Interviewer: How does a helical binder grip a surface of exposed strands and loops, where greasy side chains lie among charges and backbone groups that need polar partners? Our target is a type II toxin-antitoxin system toxin of the RelE/ParE family.

Its sequence: MSPEHGARRSQVVMVEPALTQLAKFTASETHRLDRAIVAISVNPKIGTSVPDTLLRDYTDDVDGVRVIYYVTALGTITIVAYVEA

The starting design, a 94-residue minibinder: NEKEEELKEIDNSAESLIKVMENLVKKGEILAVDEEGRPVKIKEYLKSIGYSDLIKKQKEKIKKSVNKSNKFRRFLKIISFYLSIFADIFGLPQ

Predicted complex (target, then binder):
């Protein structure tokens, strides 16, 4: 058992169109997205709820990234559906 | 045609979601159970609820849509709809 194991508990998986979007990212955009994904994985409720949906919107204005995602009720799995950088 | 491109993206997203969900069940990270708590295969569940008809209805709404100004919001609502289909078969406390 280790704290680093427990600190990143939400498993992040990506679906389309996020997969295709990611494939078009530059190295800089990918790095900035990585920071956003880490932030979401350790705190899945960091994004703002999108009204009338099950989705959350995480927008980081400093890094210029936006991630639209769903998190399971237990917070163990995060599904990323849309990314923008 | 912008509506044809929108329909194609929705199909790709739905297909991608099914593959991801099947993989998560295969890895044992989620449980797929019916309303009675019995284990199900994702494709069999989708067939039993008439998934094809549900998708067809969503596509017809897009084809009949005359308002293009909120395409992104419509996309998010459709993705959320697909995710909600799977929320009913995971028998974990939500």
């Amino acid at each position: 058992m280790s704290p680093e194991h427990g600190a990143r508990r939400s498993q992040v998986v990506m679906v389309e169109p996020a997969l295709t979007q990611l494939a078009k990212f530059t190295a800089s955009e990918t790095h900035r997205l990585d920071r956003a994904i880490v932030a979401i994985s350790v705190n899945p409720k960091i994004g703002t709820s999108v009204p009338d949906t099950l989705l959350r919107d995480y927008t980081d204005d400093v890094d210029g990234v936006r991630v639209i995602y769903y998190v399971t009720a237990l917070g163990t799995i995060t599904i990323v559906a849309y990314v923008e950088a | 045609n912008e509506k044809e491109e929108e329909l194609k993206e929705i199909d790709n997203s739905a297909e991608s979601l099914i593959k991801v969900m099947e993989n998560l069940v295969k890895k044992g990270e989620i449980l797929a159970v019916d309303e009675e708590g019995r284990p199900v295969k994702i494709k069999e569940y989708l067939k039993s609820i008439g998934y094809s008809d549900l998708i067809k209805k969503q596509k017809e709404k897009i084809k009949k849509s005359v308002n293009k100004s909120n395409k992104f919001r419509r996309f998010l609502k459709i993705i959320s709809f697909y995710l909600s289909i799977f929320a009913d078969i995971f028998g974990l406390p939500q």

Designer: Mainly with two helices. The binder's first helix lies along target V13, V15 and E16, while its fourth runs past target L55, I68 and Y70. All structures and changes in binding here are predictions, not measurements. Edited residues are always the binder's, and each trial is compared with the best design so far, the parent sequence.

Interviewer: The first trial is S16G+F72Y+F75H+K77R. S16 rests against target V15 and E16 and hydrogen-bonds to the E16 backbone. F72 meets target R66 and Y82, F75 meets target P17, and K77 grazes target D52 and T53. Is binding unaffected?

Designer: No, predicted binding drops sharply, and no reliable complex emerges. Glycine removes a hydrogen-bonding hydroxyl and both rings become more polar, but the blame cannot be divided.

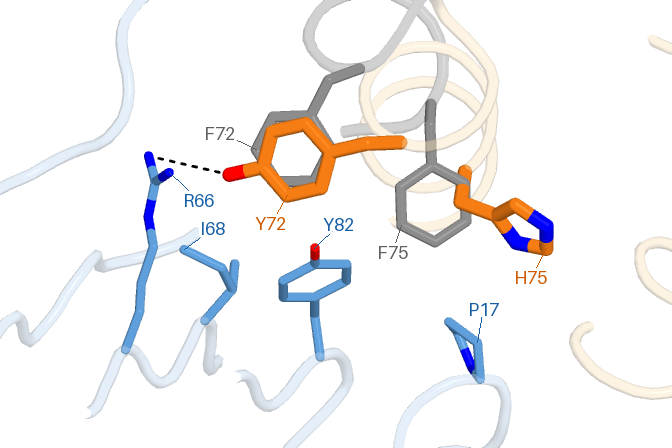
F72Y and F75H near target P17, R66, I68 and Y82, with old side chains gray, new ones orange and target residues blue. Throughout, dashed lines are the polar contacts of just the one model drawn; the text follows the consensus of the predictions, so the two can differ.

Interviewer: What does F75Y alone, at the contact with target P17, do to the bound state?

Designer: The modelled bound state is greatly destabilised, with no dependable placement. The only addition is a hydroxyl, so I infer that the site lacks room or a polar partner for it.

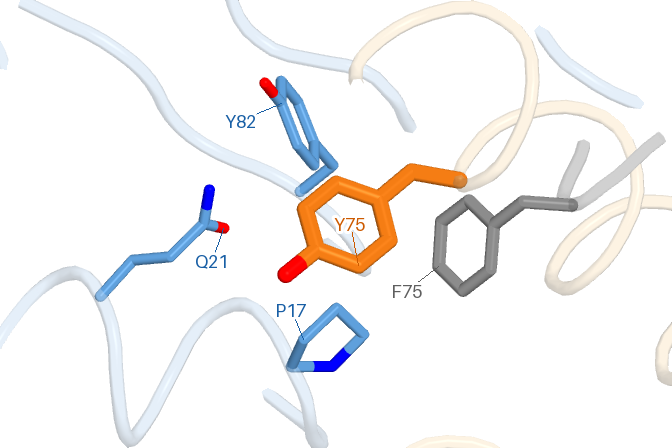
F75Y beside target P17, Q21 and Y82.

Interviewer: Take S16V+L76M+S80T+Q94F. S16 has its bond to target E16, L76 sits against target L55 and I68, and S80 touches target T53 and bonds to the L54 backbone. Q94 has no lasting contact. Tighter or looser?

Designer: Far looser, by prediction, and the pose is uncertain. Valine cannot make serine's side-chain hydrogen bond, and both valine and threonine suit helices poorly, though no edit is isolated.

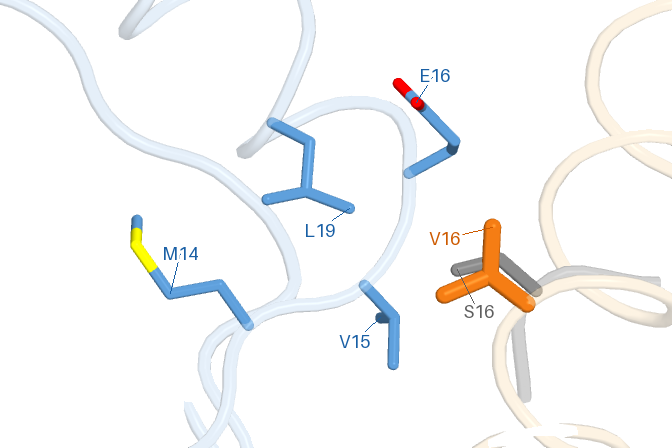
S16V near target M14, V15, E16 and L19, with the variant laid onto the earlier design's pose.

Interviewer: L17 skims target V15 and I79, and F72 leans on target R66 and Y82. Would L17R+F72Y leave binding as it is?

Designer: No, computed binding falls steeply, without a trustworthy pose. A charge beside two aliphatic target residues could be costly, but the tyrosine may contribute too.

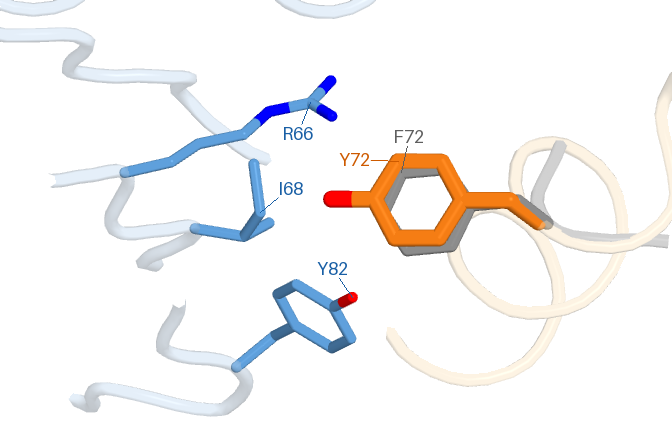
F72Y with target R66, I68 and Y82.

Interviewer: How would you characterise E2S+K27N? E2 makes no regular contact, and K27 only brushes target Q11.

Designer: The predicted bound state is stabilised, so this becomes the parent sequence. Neither new residue keeps a contact with the target, which leaves the gain unexplained.

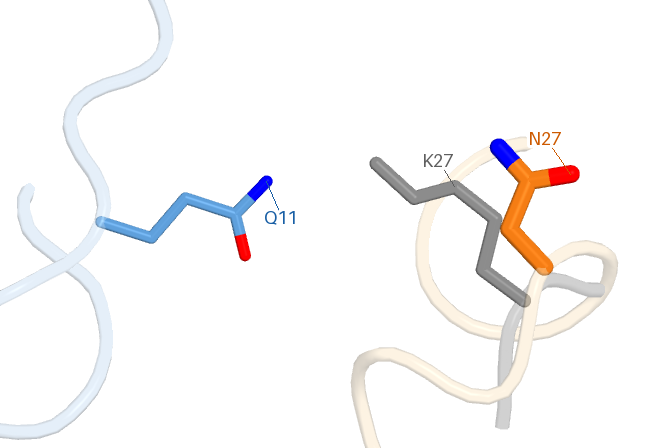
K27N near target Q11.

Interviewer: Now S16V+L83A+S84T+L92H. S16 bonds to target E16, L83 lies against target Y70, S84 grazes target L54, and L92 has no settled partner. Does it bind more tightly or more loosely?

Designer: Much more loosely in the prediction, with no credible docking. The serine hydroxyl goes again, and alanine offers target Y70 far less surface than leucine. Either could matter.

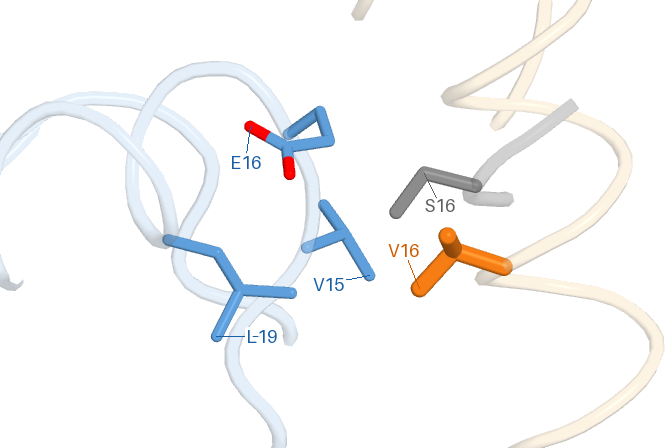
S16V beside target V15, E16 and L19.

Interviewer: V20 covers target V13 and V15, M21 brushes target I79, E29 hydrogen-bonds to target Q11, and L76 meets target L55. Is binding indifferent to V20N+M21L+E29F+L76M?

Designer: No, it is predicted to fall a long way, and the complex is poorly defined. Asparagine puts an amide on a greasy patch, and phenylalanine cannot keep the bond to target Q11. Both are plausible causes.

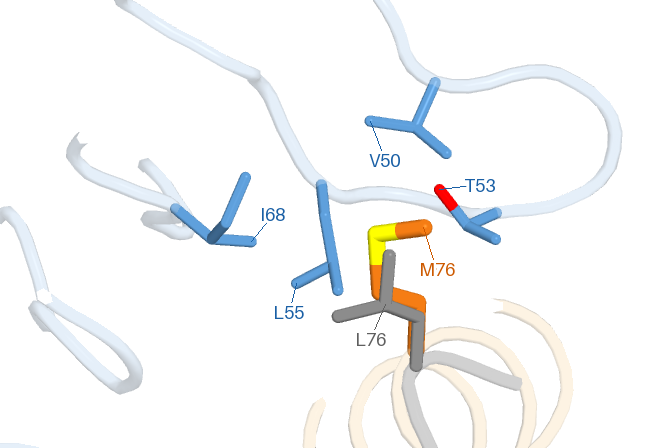
L76M among target V50, T53, L55 and I68.

Interviewer: S16K+S84D changes the serine bonded to target E16 and the one skimming target L54. What happens to the bound state?

Designer: It is heavily destabilised in the model, with no reliable pose. Lysine might seem a match for glutamate, but serine bonds to the backbone there, which probably calls for a short side chain. The aspartate may also hurt.

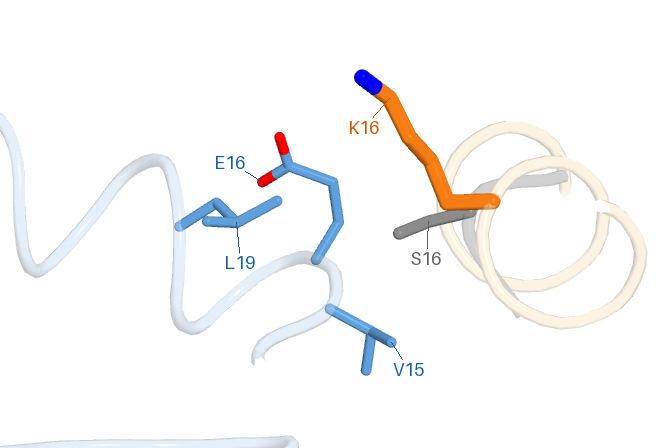
S16K near target V15, E16 and L19.

Interviewer: E29 reaches target Q11, and L76 rests on target L55. Does E29D+L76H tighten or loosen the hold?

Designer: The predicted hold is far looser, and its geometry is unresolved. Aspartate may fall short of target Q11, while histidine brings a polar ring to a hydrophobic contact.

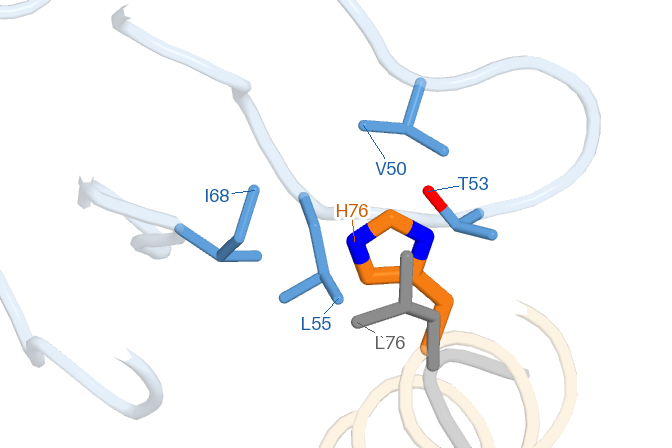
L76H among target V50, T53, L55 and I68.

Interviewer: E6, early in the first helix, has no persistent target contact. Would E6I leave binding untouched?

Designer: No, predicted binding drops greatly. The isoleucine stays off the target, and binder L76 even gains contact with target I68, so the contacts don't explain it.

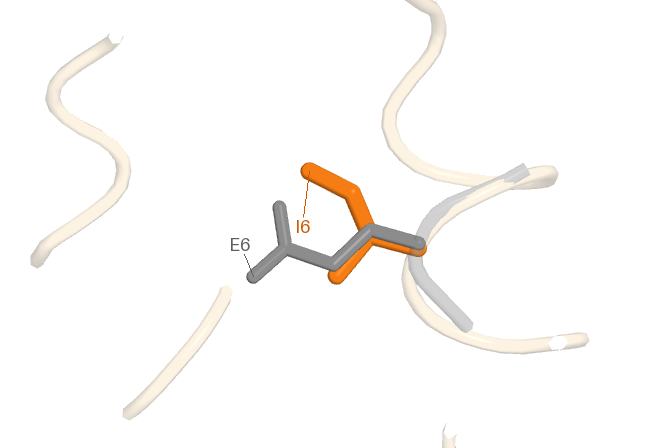
E6I, with no target residue close enough to be drawn.

Interviewer: Consider L24I+F75L+L83D+L92F. L24 meets target I77, F75 target P17 and L83 target Y70, while L92 has no regular partner. How does the bound state respond?

Designer: It is computed to be much less stable, and no convincing pose remains. I suspect the aspartate, a charge where leucine covers an aromatic ring, but cannot separate it from the others.

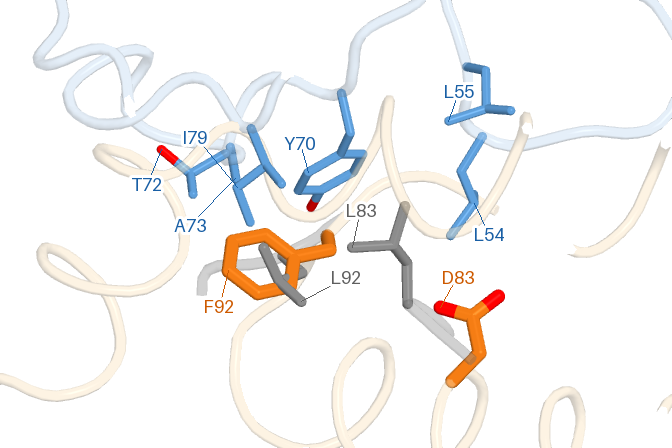
L83D and L92F near target L54, L55, Y70, T72, A73 and I79, with the variant laid onto the earlier design's pose.

Interviewer: And F72Y by itself, at the ring touching target R66 and Y82: tighter or looser?

Designer: Far looser, as predicted. Yet the tyrosine keeps both neighbours, hydrogen-bonds to target R66 and reaches target I68, as does binder L76. The contacts don't account for the loss, and an added hydrogen bond evidently guarantees nothing.

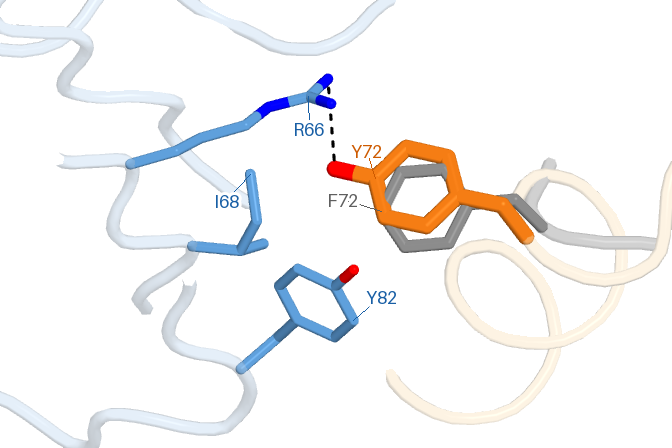
F72Y against target R66, I68 and Y82.

Interviewer: P93, in the binder's tail, has no stable contact. Is P93K neutral?

Designer: Yes, predicted binding is essentially unaffected, and the parent sequence stays. The lysine just grazes target A73, while binder I79 loses touch with target L55. A peripheral position probably has little to offer a lysine.

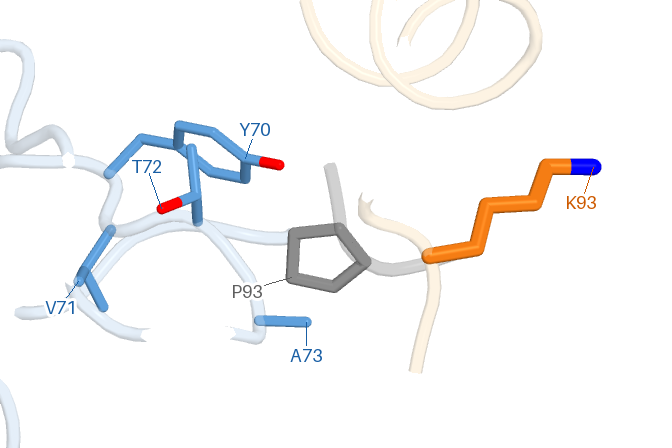
P93K near target Y70, V71, T72 and A73.

Interviewer: S13 hydrogen-bonds to the backbone of target E16, and F75 sits on target P17. What is the impact of S13E+F75Y?

Designer: The modelled bound state is strongly destabilised and has no dependable arrangement. Glutamate could repel target E16, but F75Y alone is damaging in the starting design and might be enough here.

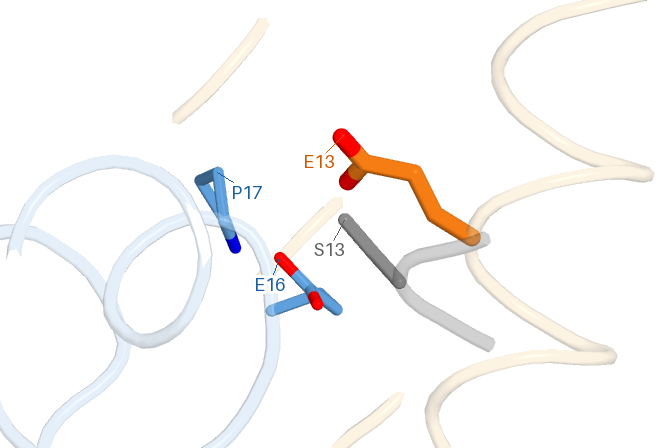
S13E beside target E16 and P17.

Interviewer: F72 touches target R66 and Y82, and G91, late in the fourth helix, has no lasting contact. Is F72Y+G91Y a tighter or looser binder?

Designer: Looser in the prediction, though less drastically than F72Y alone. Y72 again bonds to target R66. Y91 settles against target T72 and I77 and makes a backbone hydrogen bond to target T76, which binder P93 now also touches. That added surface may recover part of the loss.

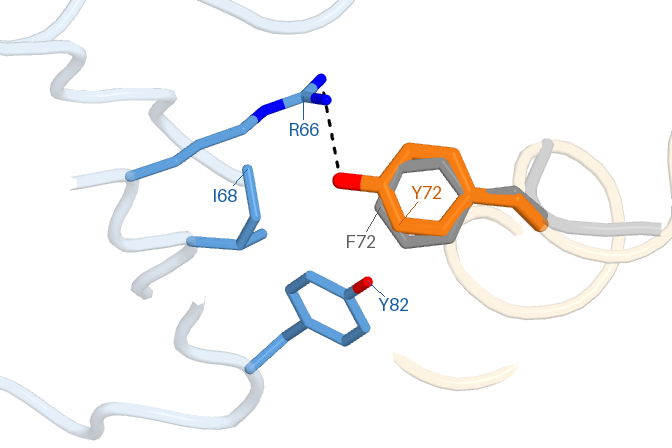
F72Y with target R66, I68 and Y82.

Interviewer: I10, in the first helix, has no steady partner on the target. Does I10M leave binding unchanged?

Designer: No, predicted binding rises, and the edit joins the parent sequence. Methionine makes no consistent contact itself, but binder F75 gains target Y82, L76 gains target I68, and F90 gains target I79. Perhaps an unbranched side chain lets the helices seat better.

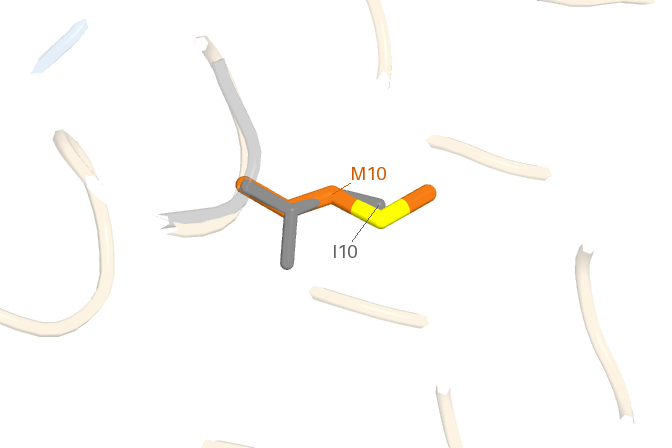
I10M, with no target residue near enough to be drawn.

Interviewer: Next is F72Y+F75V+I79M+F90L. F72 contacts target R66, I68 and Y82; F75, target P17 and Y82; I79, target L55; and F90, target Y70, T72 and I79. What becomes of the bound state?

Designer: Its computed stability is about the same, so the parent sequence stays. Y72 adds a hydrogen bond to target D57, V75 and M79 both reach target A81, and L90 keeps only target Y70. Elsewhere, new packing includes binder L76 against target V50, but hydrogen bonds to target Q11 and P51 disappear. Gains and losses seem to cancel, and the cost of tyrosine at 72 apparently depends on its surroundings.

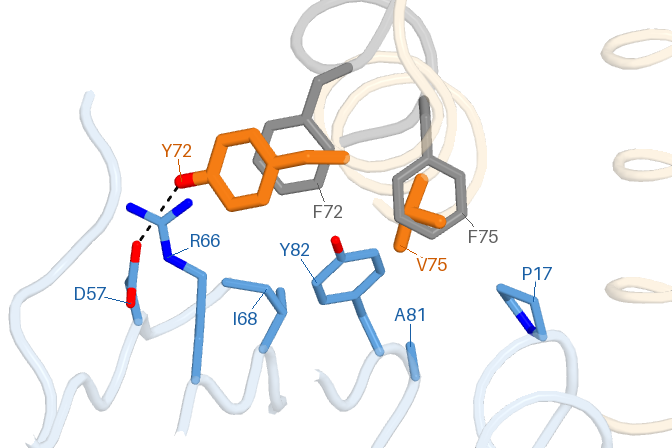
F72Y and F75V among target P17, D57, R66, I68, A81 and Y82.

Interviewer: S13 bonds to the target E16 backbone, I30 touches target I77, and the binder's own L54 and Y82 have no regular target contacts. Does S13M+I30L+L54I+Y82L bind more tightly or more loosely?

Designer: More tightly, by prediction, and all four edits enter the parent sequence. M13 trades the hydrogen bond for contact with target P17, L30 keeps target I77, and binder I79 gains target A81. I54 and L82 stay off the target. Covering proline's nonpolar ring may help, but no edit can be credited alone.

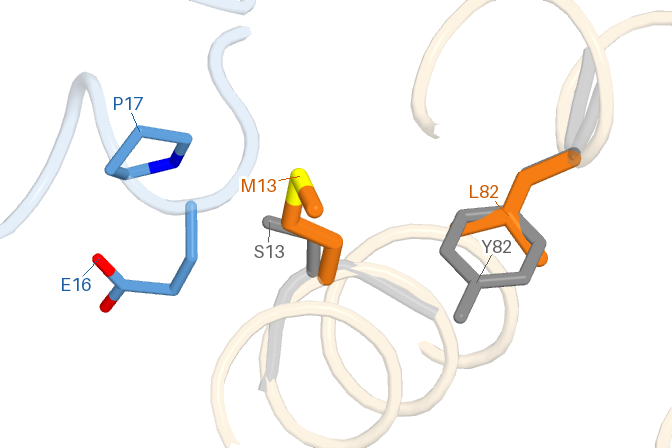
S13M and Y82L, with target E16 and P17.

Interviewer: N1 has no lasting contact, and S16 touches target V15 and bonds to target E16. R73 bonds to the target P51 backbone and forms a salt bridge with target D52, while L76 lies on target L55 and I68. Would N1S+S16E+R73S+L76I leave binding unaffected?

Designer: No, predicted binding drops sharply. S1 remains unengaged, and the new glutamate touches the like-charged target E16 without the hydrogen bond. S73 loses both of arginine's interactions, I76 only skims leucine's partners, and binder S80 loses its bond to target L54. Several anchors weaken together, which probably explains the size of the fall.

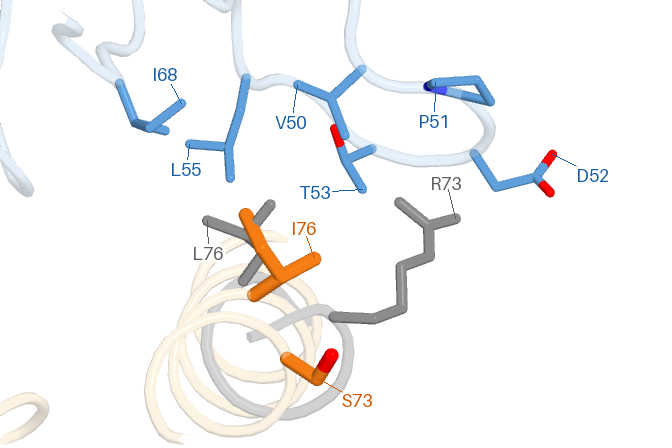
L76I and R73S near target V50, P51, D52, T53, L55 and I68.

Interviewer: Which design comes out best overall?

Designer: The one carrying E2S+I10M+S13M+K27N+I30L+L54I+Y82L. Its predicted binding is far better than the starting design's, and its interface is modelled with confidence.

Its sequence: NSKEEELKEMDNMAESLIKVMENLVKNGELLAVDEEGRPVKIKEYLKSIGYSDIIKKQKEKIKKSVNKSNKFRRFLKIISFLLSIFADIFGLPQ

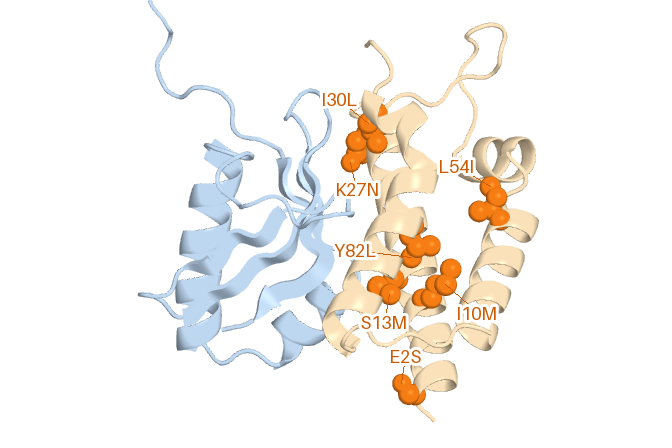
The final complex, target pale blue and binder pale orange, with side chains that differ from the start as orange spheres.

Interviewer: What does this target want from a binder?

Designer: The predictions favor a broad hydrophobic face with a few polar anchors. In and just after the first helix, nonpolar M13, V20, L24 and L30 cover target P17, V13, V15 and I77. In the fourth helix, F72 and F75 meet target R66, P17 and Y82, aliphatic L76 and I79 cover target L55, and L83 and F90 lie against target Y70.

The favored anchors are small S16 and S80 at the backbones of target E16 and L54, E29 at target Q11, and R73 at target P51 and D52. Every variant replacing S16 or L76 is predicted to bind far worse, though always with other edits present.

The predictions argue against tyrosine at 75, tyrosine alone at 72 and, less certainly, polar or charged residues at 17, 20, 76 and 83. Positions off the interface also need care: they favor methionine over isoleucine at 10, and glutamate over isoleucine at 6, although none of these holds on to the target.